# An antibody Fv against YhbY

The starting design was an antibody Fv set against a largely helical, acid-rich face of YhbY, a ribosome assembly RNA-binding protein from Pseudomonadota.

Target sequence: MELSDSQKKHLKGLAHDLNPVVMIGQHGLKPSIMEAIDQALEHHQLIKIRISADNRDLRDEWLAKILEHVSEASVIQKIGHIVVLYQRNPKKPDMTRHSS

Starting design: VH: QVQLKQSGAELVRPGASVKLSCKASGYTFTQQRLNWLKKRPGQGLEWIARIAPGNGETYYNENFKDKATLTAEKSSSNVYMQLSSLTSEDSAVYFCARVYWIEVGGVLRLEFVWGTGTTVTVSS VL: DIVMTQSQKFMSTSGGDRVSITCKTSQNVYFSLAWFQQKPGQSPKLLIYSARIRTTGVSDRFTGSGSGTEFIFTISYAQSEDLADYFCHQARSAPWTFGAGTKLELK

This is the structural model for those sequences.
Amino acid sequence: MELSDSQKKHLKGLAHDLNPVVMIGQHGLKPSIMEAIDQALEHHQLIKIRISADNRDLRDEWLAKILEHVSEASVIQKIGHIVVLYQRNPKKPDMTRHSS
Amino acid sequence: QVQLKQSGAELVRPGASVKLSCKASGYTFTQQRLNWLKKRPGQGLEWIARIAPGNGETYYNENFKDKATLTAEKSSSNVYMQLSSLTSEDSAVYFCARVYWIEVGGVLRLEFVWGTGTTVTVSS
Amino acid sequence: DIVMTQSQKFMSTSGGDRVSITCKTSQNVYFSLAWFQQKPGQSPKLLIYSARIRTTGVSDRFTGSGSGTEFIFTISYAQSEDLADYFCHQARSAPWTFGAGTKLELK
Repeated sequence: MELSDSQKKHLKGLAHDLNPVVMIGQHGLKPSIMEAIDQALEHHQLIKIRISADNRDLRDEWLAKILEHVSEASVIQKIGHIVVLYQRNPKKPDMTRHSS
Repeated sequence: QVQLKQSGAELVRPGASVKLSCKASGYTFTQQRLNWLKKRPGQGLEWIARIAPGNGETYYNENFKDKATLTAEKSSSNVYMQLSSLTSEDSAVYFCARVYWIEVGGVLRLEFVWGTGTTVTVSS
Repeated sequence: DIVMTQSQKFMSTSGGDRVSITCKTSQNVYFSLAWFQQKPGQSPKLLIYSARIRTTGVSDRFTGSGSGTEFIFTISYAQSEDLADYFCHQARSAPWTFGAGTKLELK
């Protein structure tokens, strides 16, 4: 999905106060986490996830698998252990539109 | 076992439409996305679109948004792709495919299953 | 779109030799790179995913390496059943894109 810089900036603003809805910790990345991300994107369109891997390489590996799973999603922000993802759900109001 | 059975070969005229089917078995139909791909001789595969059968959500390659329409029928575990306004450039083998991360022995493994393929020939 | 380039359109083998195929990507795909085998009239078969991981049932003669923008697929000891088309694939970012393929032929 291609987002304009203006759309990304708007989504970053909306994400600022979000709490992570999916957290990946000591139990690692599992299919149930992939399903939770799917459901979270379907329901919220814009989500924050926390990836608390033991090191940067492992965190990047887990993120890569997540992004393969949701390859239509856009990465809005990636800071430390936090990743903000956006995926349009046509059955819900468009969060990228100014007047909606 | 996961299987994706596709409909048979199609011979169609320019300007017509065709509807291809992909029947899924061996997994819960509504839990996993299905993709459609196009293969022409001498060219790499082209990704057309995907559908989430549980809610009908679709994502299209921009190059195919005016060519292809995906639908799903939960009762029969079928995904359909309609190709419209056919030209000779649409002559190809079309595949459906499913990809999913599964856990085997505590390790995530990728499962990538291809359909049997459907040859579409557009000729005058 | 992420462009996938396989510079070798054809590769020849006399049997028993080592064959390596390169795939270059126009953007960083990290480790999100797969290798498929396809024989005439058949559906593709996944051999390698995440750049280096063999899928279940795939011979250890097939290996993958690389990351980022340059990847290598190797058959350590080519056999007649390995005569096929081989292509790379990225799923890091939609749209999915694929290399044009490298055909392994008998010399």

Numbering runs sequentially along each chain. Residues labelled heavy or light are the antibody's, and all others are the target's. Structures and binding effects alike were computed, not measured, and may be mistaken.

The heavy CDR-H3 loop lay across Leu29, Pro31, Met34 and Lys65, while CDR-H1 and CDR-H2 met Asp38, Glu42 and Glu72. The light chain covered Leu67, Glu68 and Ser71. Each variant was built on and compared with the incumbent, the best design up to that point.

## Heavy Leu108Arg

Heavy Leu108Arg made a far poorer predicted binder. The CDR-H3 leucine had rested against Leu29 and Pro31, and with arginine the complex could not be modelled reliably. A charged group probably suits this nonpolar patch badly, especially with Lys30 and Lys65 nearby.

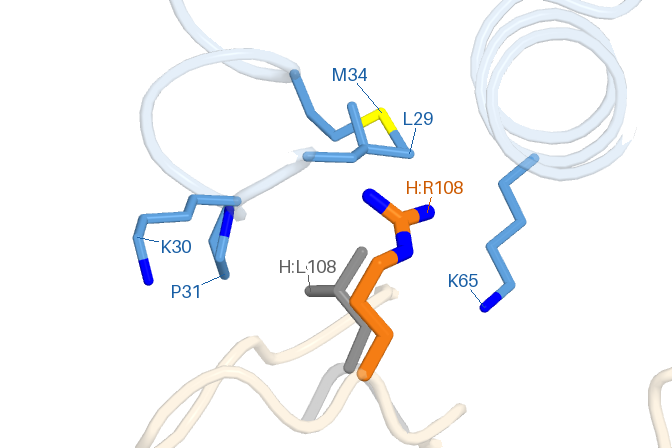
Heavy Leu108Arg is overlaid on the earlier pose near Leu29, Pro31 and Lys65, with the old side chain gray, the new one orange and target residues blue. Here and below, any dashes link polar atoms that lie close in one sampled model; the text counts only contacts that most of the models share.

## Heavy Arg50Tyr

With heavy Arg50Tyr, the Fv was a much poorer predicted binder. The CDR-H2 arginine had lain along Glu72 and formed a salt bridge with it. Tyrosine cannot supply that charge, which may be why no dependable pose emerged.

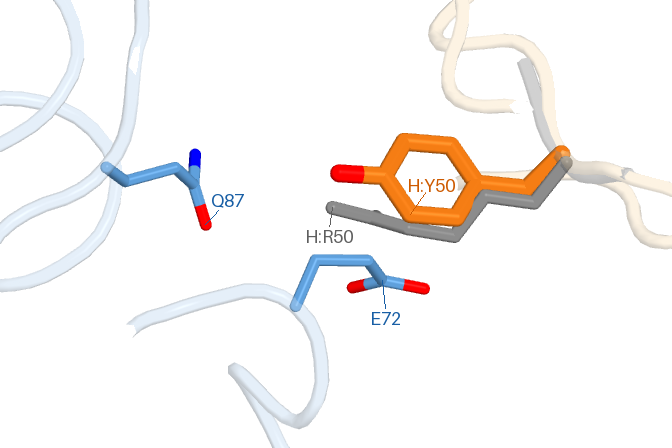
Heavy Arg50Tyr is overlaid on the earlier pose beside Glu72 and Gln87.

## Heavy Arg33Asp

A far poorer predicted binder came from heavy Arg33Asp. In CDR-H1, arginine had paired with Asp38 and hydrogen-bonded to the His69 backbone. The variant's placement was uncertain, plausibly because aspartate turned attraction to Asp38 into repulsion.

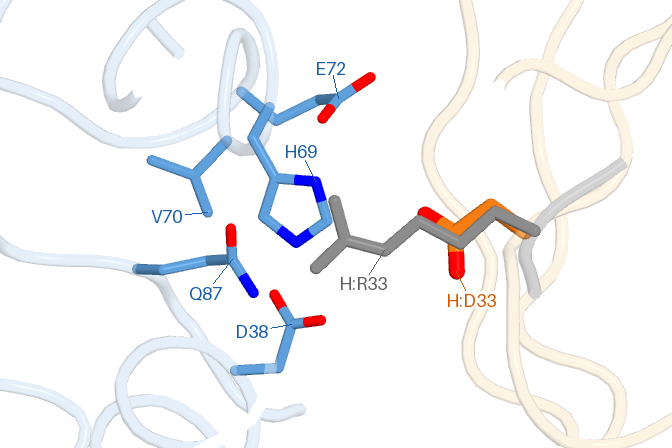
Heavy Arg33Asp is overlaid on the earlier pose among Asp38, His69 and Glu72.

## Heavy Tyr59Asp

The heavy Tyr59Asp variant was a poorer predicted binder. The CDR-H2 tyrosine had covered Glu72 and Gln87, hydrogen-bonding to the latter, whereas the short, acidic aspartate made no lasting contact. The Fv moved, bringing heavy Trp101 against Glu68 and His69 but breaking the bonds of heavy Arg33 to Asp38 and His69 and of heavy Asn55 to Glu42. The ring may have helped hold the orientation.

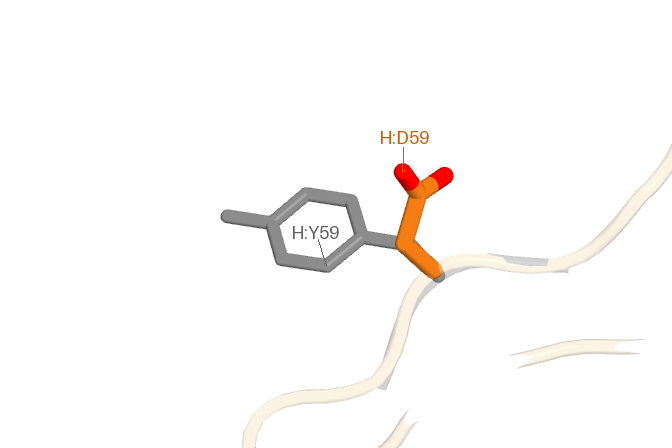
Heavy Tyr59Asp is shown with the old binder overlaid on the new pose and no target residue near enough to draw.

## Heavy Asn55Met and light Ser32His

Together, heavy Asn55Met and light Ser32His gave a poorer predicted binder. The CDR-H2 asparagine had hydrogen-bonded to Glu42 and, through backbone, to Lys91, but methionine found no regular partner. In CDR-L1, histidine traded serine's hydrogen bond to Glu68 for contact with Ser71.

As the Fv resettled, heavy Arg33 gained a salt bridge to Glu42 but lost its bond to the His69 backbone, and heavy Tyr59 left Glu72 for Pro90. The cost could not be assigned to either mutation alone.

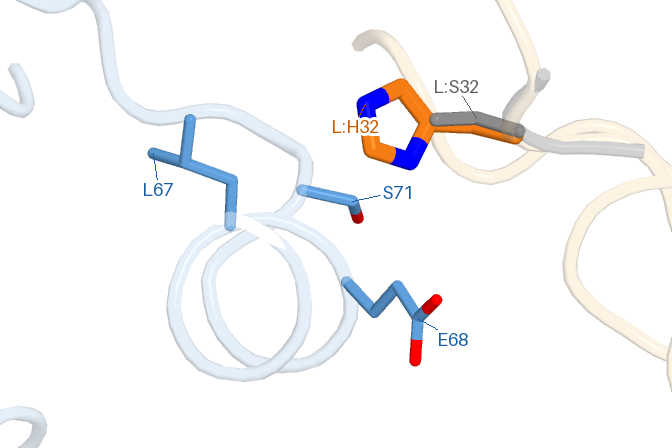
Light Ser32His is shown near Leu67, Glu68 and Ser71, with the old binder overlaid on the new pose.

## Heavy Arg50His

Heavy Arg50His left the Fv a far poorer predicted binder. Like tyrosine, histidine gave no trustworthy pose. It is shorter than arginine and mostly neutral, so both results suggested that Glu72 needs a long, positively charged partner here.

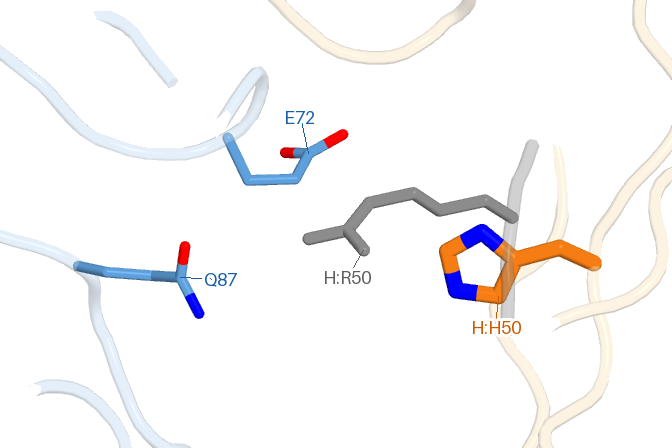
Heavy Arg50His is shown beside Glu72 and Gln87.

## Heavy Glu57Gln

Heavy Glu57Gln produced a better predicted binder and became the incumbent. This CDR-H2 position was peripheral: glutamate had grazed Asn89 and Pro90, and glutamine grazed Glu42 and Asn89. Elsewhere, heavy Arg33 gained packing and a further hydrogen bond with His69. Removing a negative charge near an acidic surface may have mattered more than any direct contact.

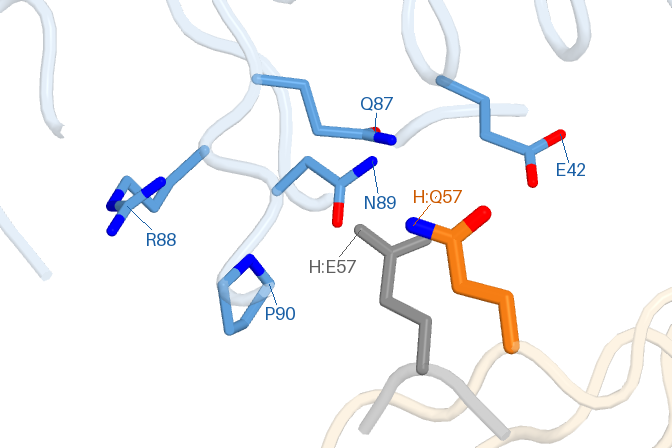
Heavy Glu57Gln is shown near Glu42, Asn89 and Pro90.

## Heavy Val107Gly and light Ala91Ser

Combining heavy Val107Gly with light Ala91Ser yielded a poorer predicted binder. Neither valine nor glycine at that CDR-H3 position engaged the target consistently. In CDR-L3, alanine had only brushed Leu67, Glu68 and Ser71, while serine sat against Glu68 and hydrogen-bonded to it. Heavy Arg33 lost its packing with His69. These contacts did not clearly explain the decline, though glycine may have loosened the loop.

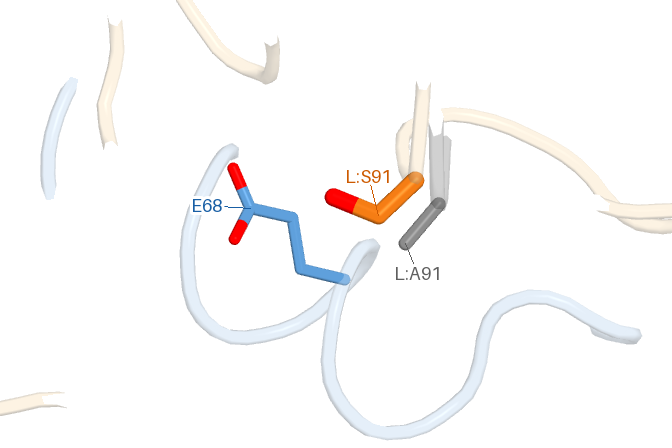
Light Ala91Ser is shown beside Glu68.

## Heavy Gln31Arg and heavy Tyr59Phe

The variant with heavy Gln31Arg and heavy Tyr59Phe was a better predicted binder, and both mutations were carried forward. In CDR-H1, arginine turned glutamine's glancing contact with Glu35 into a salt bridge. Phenylalanine gave up the hydrogen bond to Gln87 but kept the ring against Glu72 and Gln87. The new charge pair was a plausible source of the gain, although neither mutation was tested alone.

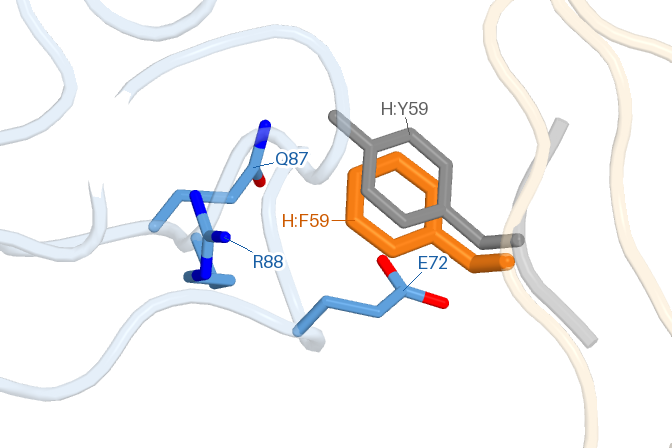
Heavy Tyr59Phe is shown with Glu72, Gln87 and Arg88.

## Heavy Trp101Glu and heavy Glu103Leu

Pairing heavy Trp101Glu with heavy Glu103Leu resulted in a far poorer predicted binder. In CDR-H3, tryptophan had lain against Met34 and Lys65, and glutamate had touched Pro31 and formed a salt bridge with Lys30. The variant could not be placed with any certainty. Losing the broad ring, the charge pair or both could have been responsible.

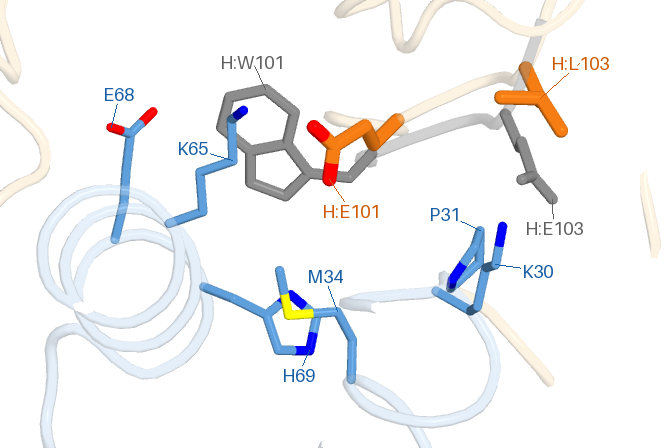
Heavy Trp101Glu and heavy Glu103Leu are overlaid on the earlier pose near Lys30, Pro31, Met34 and Lys65.

## Heavy Val99Arg

With heavy Val99Arg, a better predicted binder took over as incumbent. Valine, at the base of CDR-H3, had made no consistent contact, but arginine reached Glu68, lying against it and forming a salt bridge. Heavy Trp101 added contact with Glu68 and a hydrogen bond to the Lys65 backbone. Heavy Arg33 exchanged its added His69 contacts for a salt bridge to Glu72. The gain probably came from better charge matching across the acidic face.

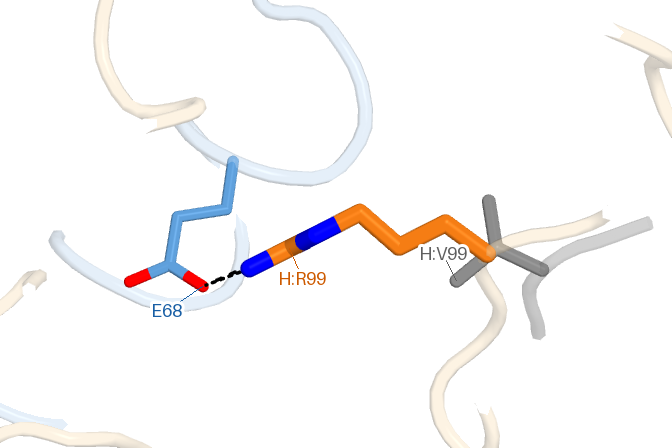
Heavy Val99Arg is shown beside Glu68.

## Heavy Arg99Tyr

Heavy Arg99Tyr was a much poorer predicted binder. Tyrosine still touched Glu68, but a hydrogen bond replaced the salt bridge. Heavy Trp101 lost its Glu68 contact and its bond to the Lys65 backbone, and light Trp96 lost a hydrogen bond to Ser71. Reaching Glu68 was apparently not enough: arginine's charge and flexibility seemed to matter.

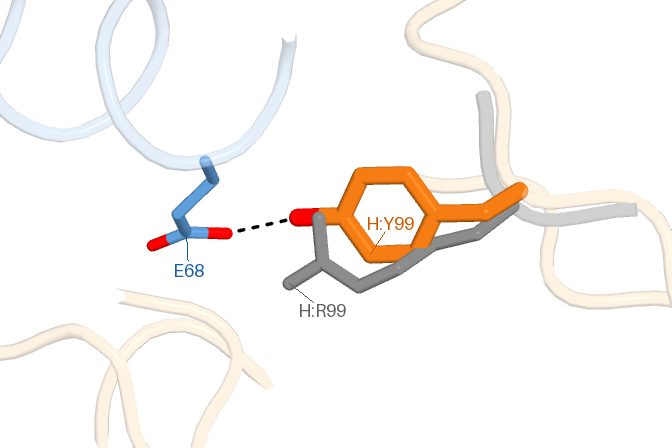
Heavy Arg99Tyr is shown beside Glu68.

## Heavy Asn55Thr

As a predicted binder, heavy Asn55Thr was about level with the incumbent, and it was not adopted. Threonine leaned against Glu42 where asparagine had hydrogen-bonded to it, suggesting that this bond was dispensable when a small residue kept the contact.

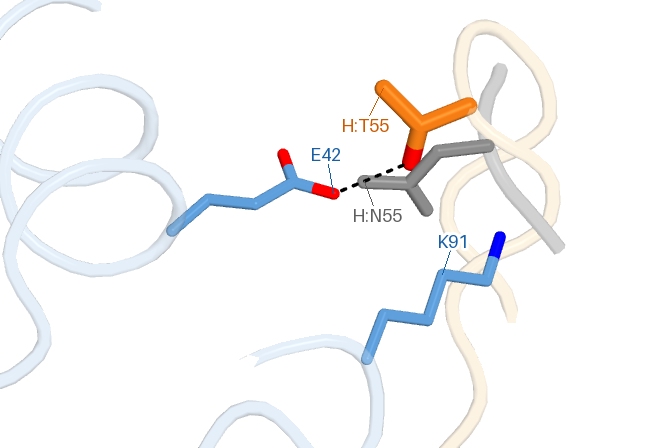
Heavy Asn55Thr is shown near Glu42 and Lys91.

## Heavy Arg33Leu and heavy Phe59His

Heavy Arg33Leu plus heavy Phe59His made a far poorer predicted binder. Arginine had bridged Asp38 and Glu72 while bonding to the His69 backbone, and phenylalanine had rested on Glu72. No reliable pose remained. The loss of arginine fitted the earlier aspartate result, but the smaller, more polar histidine ring may also have contributed.

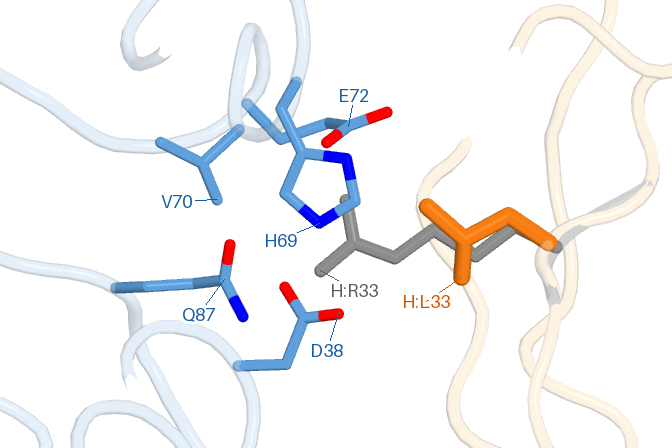
Heavy Arg33Leu is overlaid on the earlier pose among Asp38, His69 and Glu72.

## Light Ala94Val

Light Ala94Val gave a poorer predicted binder. Like alanine, the CDR-L3 valine touched Ser71 and Glu72 and made a backbone-to-backbone hydrogen bond with Ser71. Only heavy Trp101's contact with Glu68 disappeared. The local contacts offered no explanation, though the branched side chain may have nudged a close fit.

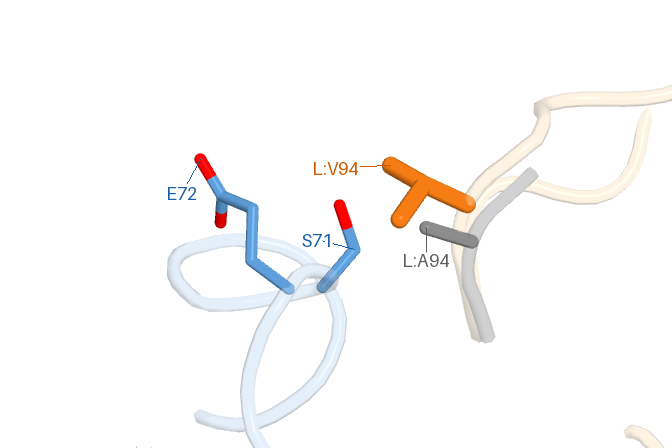
Light Ala94Val is shown with Ser71 and Glu72.

## The resulting design

The best design carried Gln31Arg, Glu57Gln, Tyr59Phe and Val99Arg, all in the heavy chain. It was a far better predicted binder than the start, with a confidently modelled interface.

Final design: VH: QVQLKQSGAELVRPGASVKLSCKASGYTFTRQRLNWLKKRPGQGLEWIARIAPGNGQTFYNENFKDKATLTAEKSSSNVYMQLSSLTSEDSAVYFCARRYWIEVGGVLRLEFVWGTGTTVTVSS VL: DIVMTQSQKFMSTSGGDRVSITCKTSQNVYFSLAWFQQKPGQSPKLLIYSARIRTTGVSDRFTGSGSGTEFIFTISYAQSEDLADYFCHQARSAPWTFGAGTKLELK

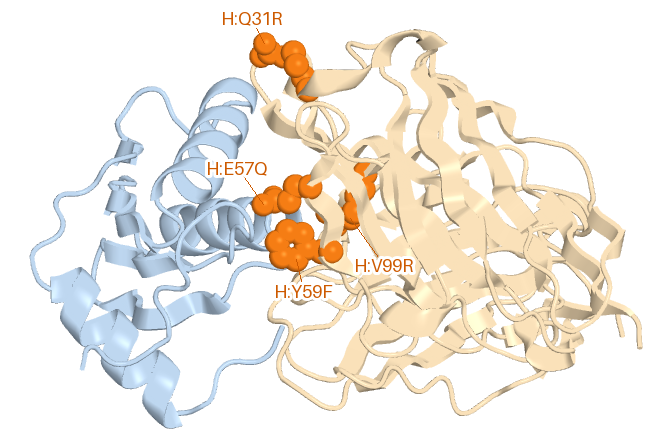
The final complex is shown with the target pale blue, the binder pale orange and the side chains that differ from the start as orange spheres.

## What YhbY wants from a binder

The predictions favored long, positive side chains facing the target's acids: heavy Arg33 for Asp38 and Glu72, heavy Arg50 for Glu72, and heavy Arg99 for Glu68. Heavy Arg31 opposite Glu35 fitted this pattern, with less direct evidence. Neutral glutamine was preferred to glutamate at heavy 57, and phenylalanine or tyrosine served at heavy 59.

The patch around Leu29, Pro31, Met34 and Lys65 appeared to want nonpolar cover from heavy Leu108 and heavy Trp101, with heavy Glu103 meeting Lys30, although the last two were only tested together. Small side chains were favored at light 94, against Ser71, and heavy 55 accepted asparagine or threonine.

The predictions argued against rings in place of heavy Arg50 or heavy Arg99, acids at heavy 33 or 59, and arginine at heavy 108. Positive charge looked useful where a target carboxylate was there to meet it.